# Design review: an antibody Fv against a TrmB domain protein

The starting design was an antibody Fv modelled against a mostly helical patch of a transcription regulator TrmB N-terminal domain-containing protein. Every structure and binding effect described here was computed, not measured.

Target sequence: MSFHPAIGGYLMDITPTQKAILVDLLLHNDDKAGNIARRTGRHRNSVSRSFQDLLDAGFVQEKGGGVYRLTDRGRESAIGLVKPQIDVYEA

Starting design: VH: EVQLVQSGAEVKKPGSSVKVSCKASGYTFTDYYISWVRQAPGQGLEWMGEIDTDKGLTYYAQKFQGRVTITADESTSTAYMELSSLRSEDTAVYYCARTFSTGIAGLKYWGQGTLVTVSS VL: NFMLTQPHSVSESPGKTVTISCTRSSGSIRRTFVQWYQQRPGSAPTTVIYRSNERPSGVPDRFSGSIDSSSNSASLTISGLKTEDEADYYCQSFDDSVDAEVFGGGTKLTVL

Structure prediction before any mutation:
Amino acid sequence: MSFHPAIGGYLMDITPTQKAILVDLLLHNDDKAGNIARRTGRHRNSVSRSFQDLLDAGFVQEKGGGVYRLTDRGRESAIGLVKPQIDVYEA
Amino acid sequence: EVQLVQSGAEVKKPGSSVKVSCKASGYTFTDYYISWVRQAPGQGLEWMGEIDTDKGLTYYAQKFQGRVTITADESTSTAYMELSSLRSEDTAVYYCARTFSTGIAGLKYWGQGTLVTVSS
Amino acid sequence: NFMLTQPHSVSESPGKTVTISCTRSSGSIRRTFVQWYQQRPGSAPTTVIYRSNERPSGVPDRFSGSIDSSSNSASLTISGLKTEDEADYYCQSFDDSVDAEVFGGGTKLTVL
């Protein structure tokens, strides 16, 4: 049994693919889903579904041309996912 | 116009191998994956595997793991599927298909199909 | 790991509406997207629905896709049936536990 922080202001389980997307956008900035799939070694179809869930939950948003960015909320979540494992600080 | 043109029909003996080609045109070859799907006579569609044409990364259905090899030649914009140790149940039409853009699930464009007949 | 089950055949009259179901045997139907392909006799398949409910350019709006979590199924609905809709229809989804595509068994639609 695992417990996860809420996404969208409600309790939900964050999947490994959702975590990978959020962390990738934090570390590598705005990008296309296909590039994130390649960089994280995850299947494009898993990334595609997870991006839709993150969009619906308000963690990412489209920037145009198939490029996505973190929202403020998504950035906060991504920072929370990496702090215990990576020394990454906002300037 | 996007086109996927496959090599011609083949007749093979059990135990041999077949290599089907899929020449892509009308788009940037390395921007999309190529999947291979087969269909035995009177049967449904069966996914065999796919290739990331940019990085050469492959994914195979477990059923075909060890018998199928999917490759891509960027210089000719051509993907290949090779199936070894052929059996009569491998008689099928083999399709290549290109994905929607990267990060979008599904197959958008399909080749015309290649009939491979395995008989003694 | 999972199967997608479709009815073997369905039939309906021109002008009417038909729904083809696609039931996932284990795990949620919402876990990955569902696609629908149309295959006319002697032809390669074409895509009529992707991302569970979106139509590629050129596909009539009388084709629609939906998901029902309570029955763990996807559906393709074709309204205003035309004789040209007579074809085999396949649903397809992705098994993210093994990174493999899964096709349903196919449904033969007859327009009488």

Binder residues are marked HC (heavy chain) or LC (light chain), and numbering is sequential along each chain.

Target R38 formed salt bridges with HC D52 and D54 and a hydrogen bond with the HC T30 backbone. Target R44 lay against HC Y33 and T99 and paired with HC E50 and LC E101. HC Y59, LC F94 and LC D99 surrounded target H43, while LC F33 covered target S48, R49 and Q52.

## 1. HC Y33H / LC F33Y

The first candidate, HC Y33H/LC F33Y, was predicted to bind worse than the start. The original rings had rested against target R44 and against target S48, R49 and Q52, respectively. The mutant could not be placed reliably, so its contacts were unknown, and neither mutation could be blamed individually.

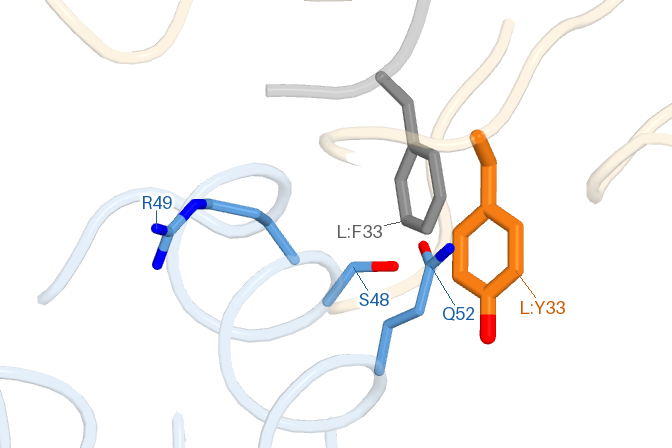
LC F33Y is shown with the old side chain in gray, the new one in orange and target S48, R49 and Q52 in blue. Each close-up shows one of several predicted models, with close polar atoms joined by dashes; the text counts only contacts that most of the models share.

## 2. HC D54L

Predicted affinity increased with HC D54L, which became the running best. In CDR-H2, leucine gave up the aspartate's salt bridge to target R38 but stayed against that side chain. With HC D52 already supplying a countercharge, a nonpolar neighbor for the arginine's hydrocarbon stem may have been worth more than another acid.

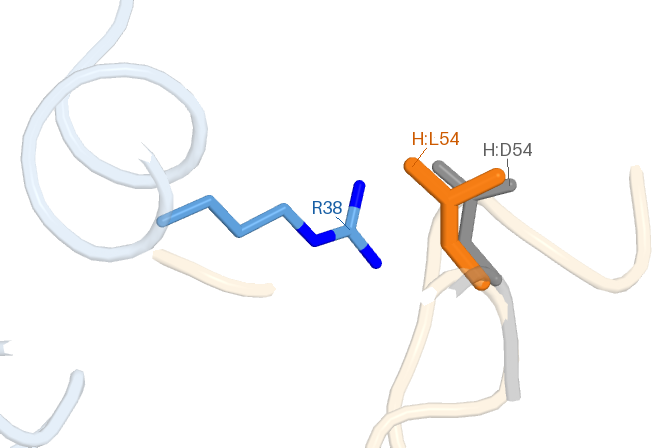
HC D54L is shown beside target R38.

## 3. HC G103V

HC G103V was predicted to destabilize the complex and was dropped. The backbone of this CDR-H3 glycine had hydrogen-bonded to target S48; valine lost that bond and leaned on target A33. A branched side chain probably could not fit the space or backbone shape that the bond required.

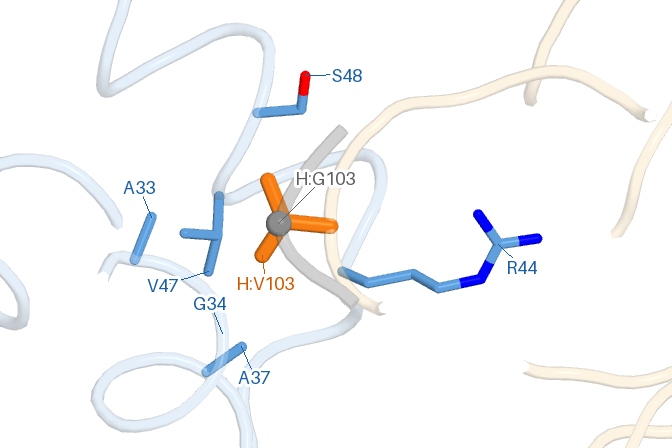
HC G103V appears among target A33, G34, R44 and S48.

## 4. HC A105P

HC A105P outperformed the running best in silico and was carried forward. Alanine and proline both only grazed target R44, N45 and S48, so the contacts did not explain the gain. Proline restricts the backbone and may have held CDR-H3 closer to its bound shape.

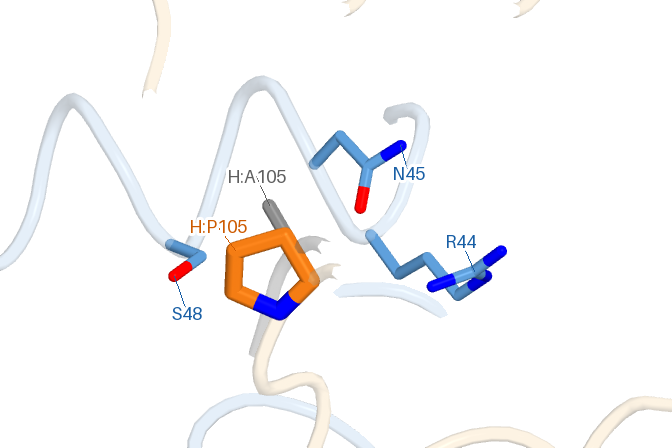
HC A105P is shown near target R44, N45 and S48.

## 5. LC S52D

LC S52D left predicted affinity essentially unchanged, and the running best stood. The CDR-L2 serine had no persistent target contact, whereas aspartate formed a salt bridge with target R49. At an exposed edge, such a pair may only repay the cost of pulling water away from the charges.

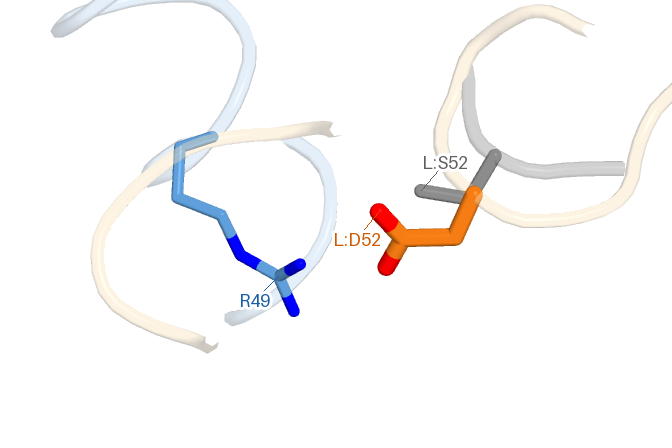
LC S52D is drawn with target R49.

## 6. HC T99K

Predicted affinity was lower with HC T99K, which was set aside. Threonine in CDR-H3 had sat against target R44; lysine hydrogen-bonded to target Y10, with the binder in a different pose. A long, positive side chain beside the arginine plausibly disfavored the original arrangement.

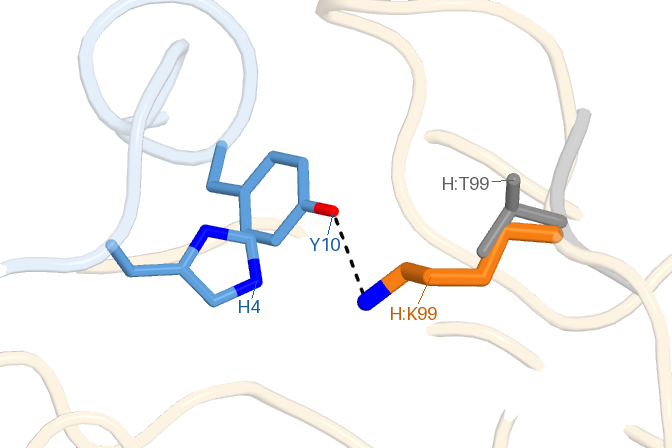
HC T99K is shown with target H4 and Y10, with the old binder laid onto the new pose.

## 7. LC R51Y

LC R51Y underperformed in silico and was not kept. The CDR-L2 arginine had hydrogen-bonded to target Q52, while tyrosine bonded to target S48 instead. The exchange was evidently uneven, perhaps because a flexible arginine suited this polar helix face better than a rigid ring.

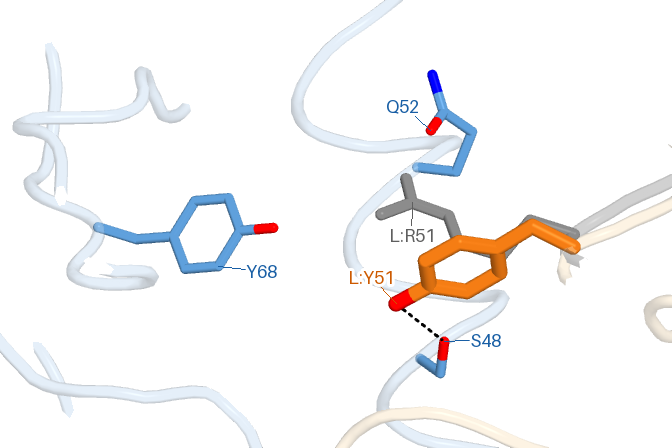
LC R51Y appears with target S48, Q52 and Y68.

## 8. HC Y33Q / HC P105Q

Combining HC Y33Q/P105Q decreased predicted affinity, leaving the running best in place. HC Q33 kept the tyrosine's contact with target R44 and added a hydrogen bond, and HC Q105 settled against target N45, which proline had only skimmed. Elsewhere, the HC T30 backbone bond to target R38 and the LC E101 salt bridge to target R44 disappeared. Losing the aromatic ring, the proline's rigidity or both may have outweighed the new contacts.

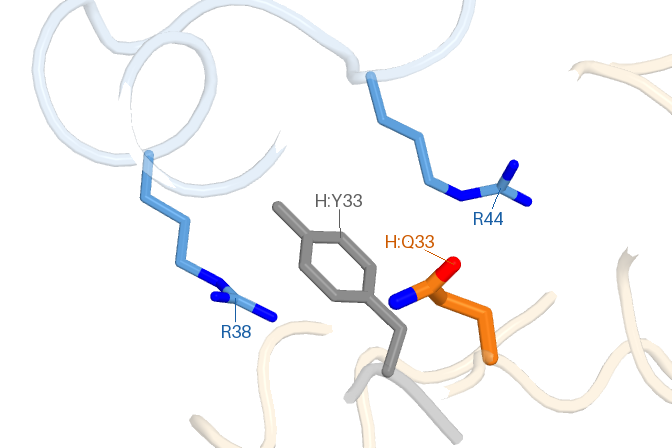
HC Y33Q is shown with target R38 and R44.

## 9. HC I104W

HC I104W performed about as well as the running best in silico and was not adopted. By this stage the CDR-H3 isoleucine only brushed target R44 and S48; tryptophan lay against target S48, F51 and Y68. The cost of accommodating its bulk may have offset the broader contact.

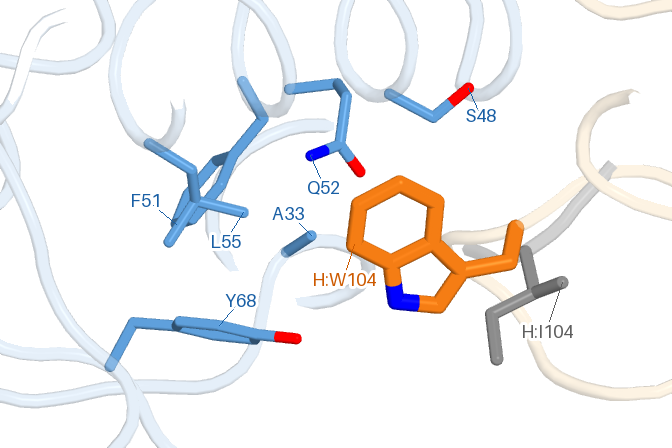
HC I104W is drawn among target residues including S48, F51 and Y68.

## 10. HC T102S / LC R31Y

The candidate HC T102S/LC R31Y was predicted to bind worse and was discarded. Where threonine had lightly touched target G34, serine hydrogen-bonded to its backbone and rested against target K32. LC position 31 stayed in marginal contact with target R49. The LC R51 bond to target Q52 and the LC E101 salt bridge were lost, which may have contributed, but neither mutation was tested alone.

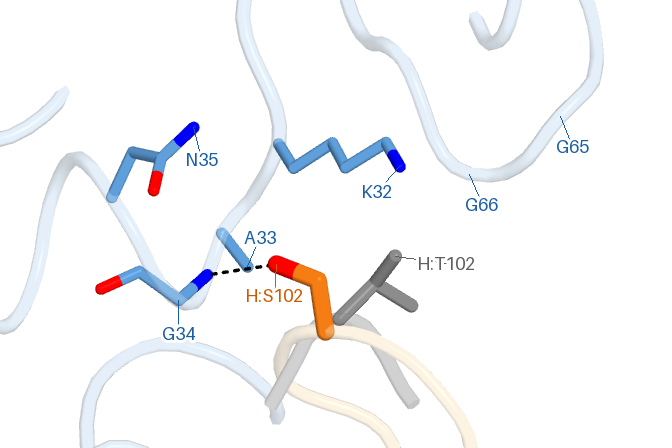
HC T102S is shown near target K32, A33, G34 and N35.

## 11. LC T32Q

LC T32Q was predicted to stabilize the complex and joined the running best. The CDR-L1 threonine had scarcely reached target R49, while glutamine also made light contact with target N45 and S46. Its longer side chain and amide tip probably suited these polar residues, although the contacts were tenuous in this model.

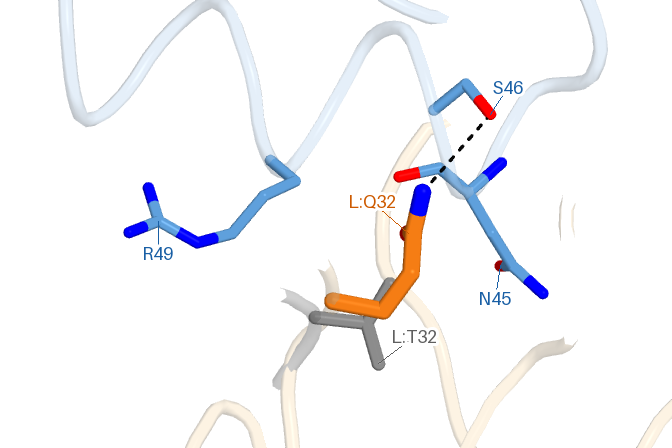
LC T32Q appears beside target N45, S46 and R49.

## 12. HC K55T / LC S52D

Predicted affinity was higher with HC K55T/LC S52D, and both mutations were carried forward. The CDR-H2 lysine had lain against target R38 and hydrogen-bonded to its backbone. Threonine hardly touched that residue, the HC T30 bond to it was lost, and LC position 52 made no lasting target contact before or after.

The contacts therefore did not explain the gain. Both mutations made the binder less positive, which may have suited this arginine-rich site. The neutral result for LC S52D alone hinted at a role for HC K55T, but came from an earlier background.

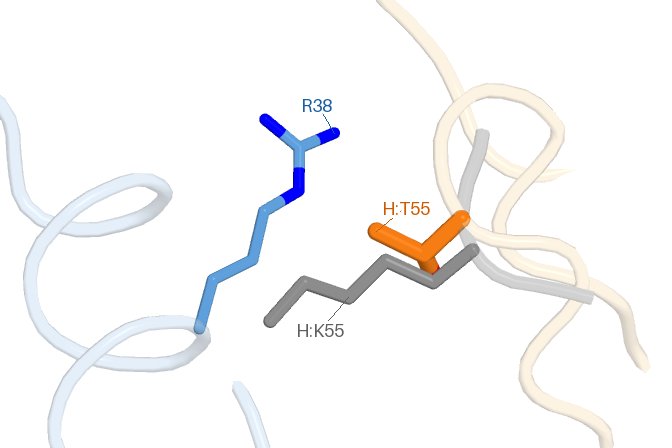
HC K55T is shown next to target R38.

## 13. HC T102G / LC A100E

HC T102G/LC A100E made no clear difference to predicted affinity and was not retained. Threonine had grazed target G34, R38 and R44, and glycine grazed only G34. LC position 100, in CDR-L3, had no steady contact as either residue. The LC E101 salt bridge vanished here too, suggesting that its loss alone did not explain candidates 8 and 10.

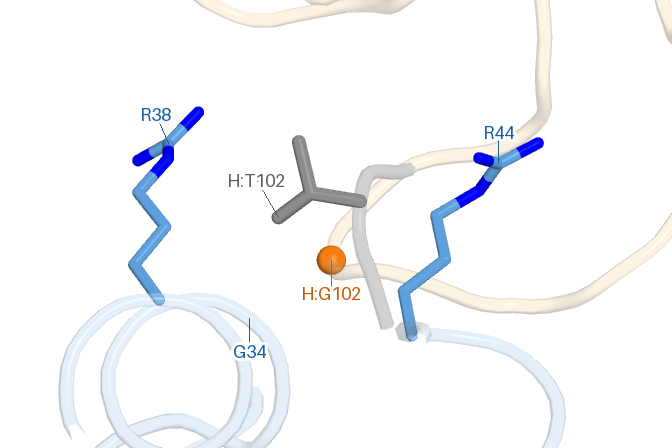
HC T102G is drawn with target G34, R38 and R44.

## 14. HC Y33N

With HC Y33N, predicted affinity decreased, and the tyrosine stayed. Asparagine in CDR-H1 barely reached target R44, which the ring had supported. HC T99 gained contact with that arginine, but HC E50 lost its hydrogen bond to target H43. This single mutation suggested that the arginine favored a broad aromatic face, consistent with the paired mutations in candidates 1 and 8.

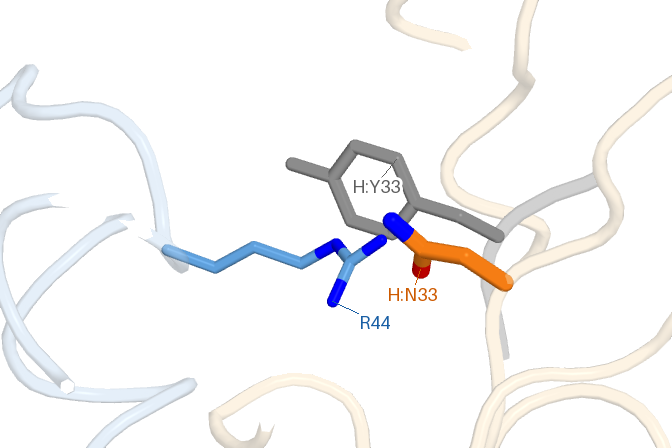
HC Y33N is shown beside target R44.

## 15. HC Y59N

HC Y59N was predicted to bind about as well as the running best, which remained unchanged. The CDR-H2 tyrosine had rested against target H43, whereas asparagine only brushed it, and the LC E101 salt bridge was again lost. This ring appeared to matter less than HC Y33.

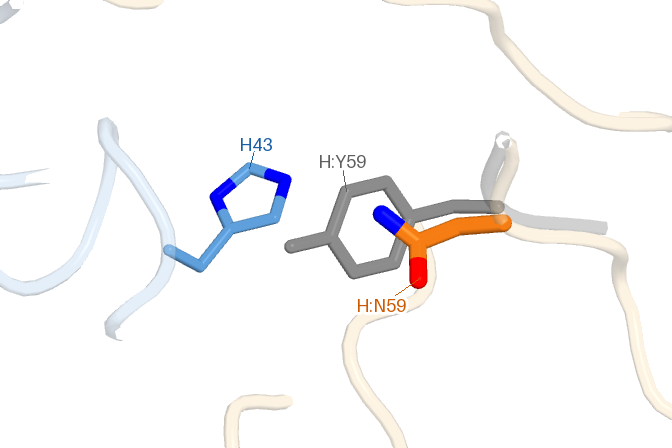
HC Y59N appears with target H43.

## The final design

Candidate 12 was the best overall, carrying HC D54L/K55T/A105P and LC T32Q/S52D. It was predicted to bind far better than the start. Its interface, modelled with moderate confidence, included a hydrogen bond from LC Q32 to target S46.

Final design: VH: EVQLVQSGAEVKKPGSSVKVSCKASGYTFTDYYISWVRQAPGQGLEWMGEIDTLTGLTYYAQKFQGRVTITADESTSTAYMELSSLRSEDTAVYYCARTFSTGIPGLKYWGQGTLVTVSS VL: NFMLTQPHSVSESPGKTVTISCTRSSGSIRRQFVQWYQQRPGSAPTTVIYRDNERPSGVPDRFSGSIDSSSNSASLTISGLKTEDEADYYCQSFDDSVDAEVFGGGTKLTVL

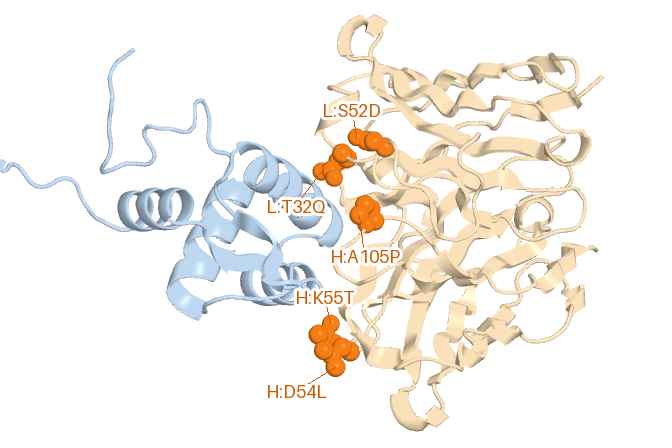
The whole final complex is shown with the target in pale blue, the binder in pale orange and side chains that differ from the start as orange spheres.

## What this target wants from a binder

The predictions favored meeting target R38 and R44 with both acids and nonpolar surface: HC D52 and L54 for the former, and HC E50 and aromatic Y33 for the latter. LC E101 also paired with target R44, though that bridge seemed dispensable. HC E50, HC Y59, LC F94 and LC D99 surrounded target H43, and LC F33 covered target S48, R49 and Q52; of these, only HC Y59 was varied alone.

Along the helix, the models favored glycine at HC 103 for its backbone bond to target S48, proline at HC 105, and long polar side chains at LC Q32 and R51, reaching target S46 and Q52. Threonine at HC 55 and aspartate at LC 52 were favored as a pair.

The predictions argued against lysine at HC 99, valine at HC 103, tyrosine at LC 51 and smaller polar replacements for HC Y33. Simply adding a peripheral salt bridge or a larger ring brought no predicted gain.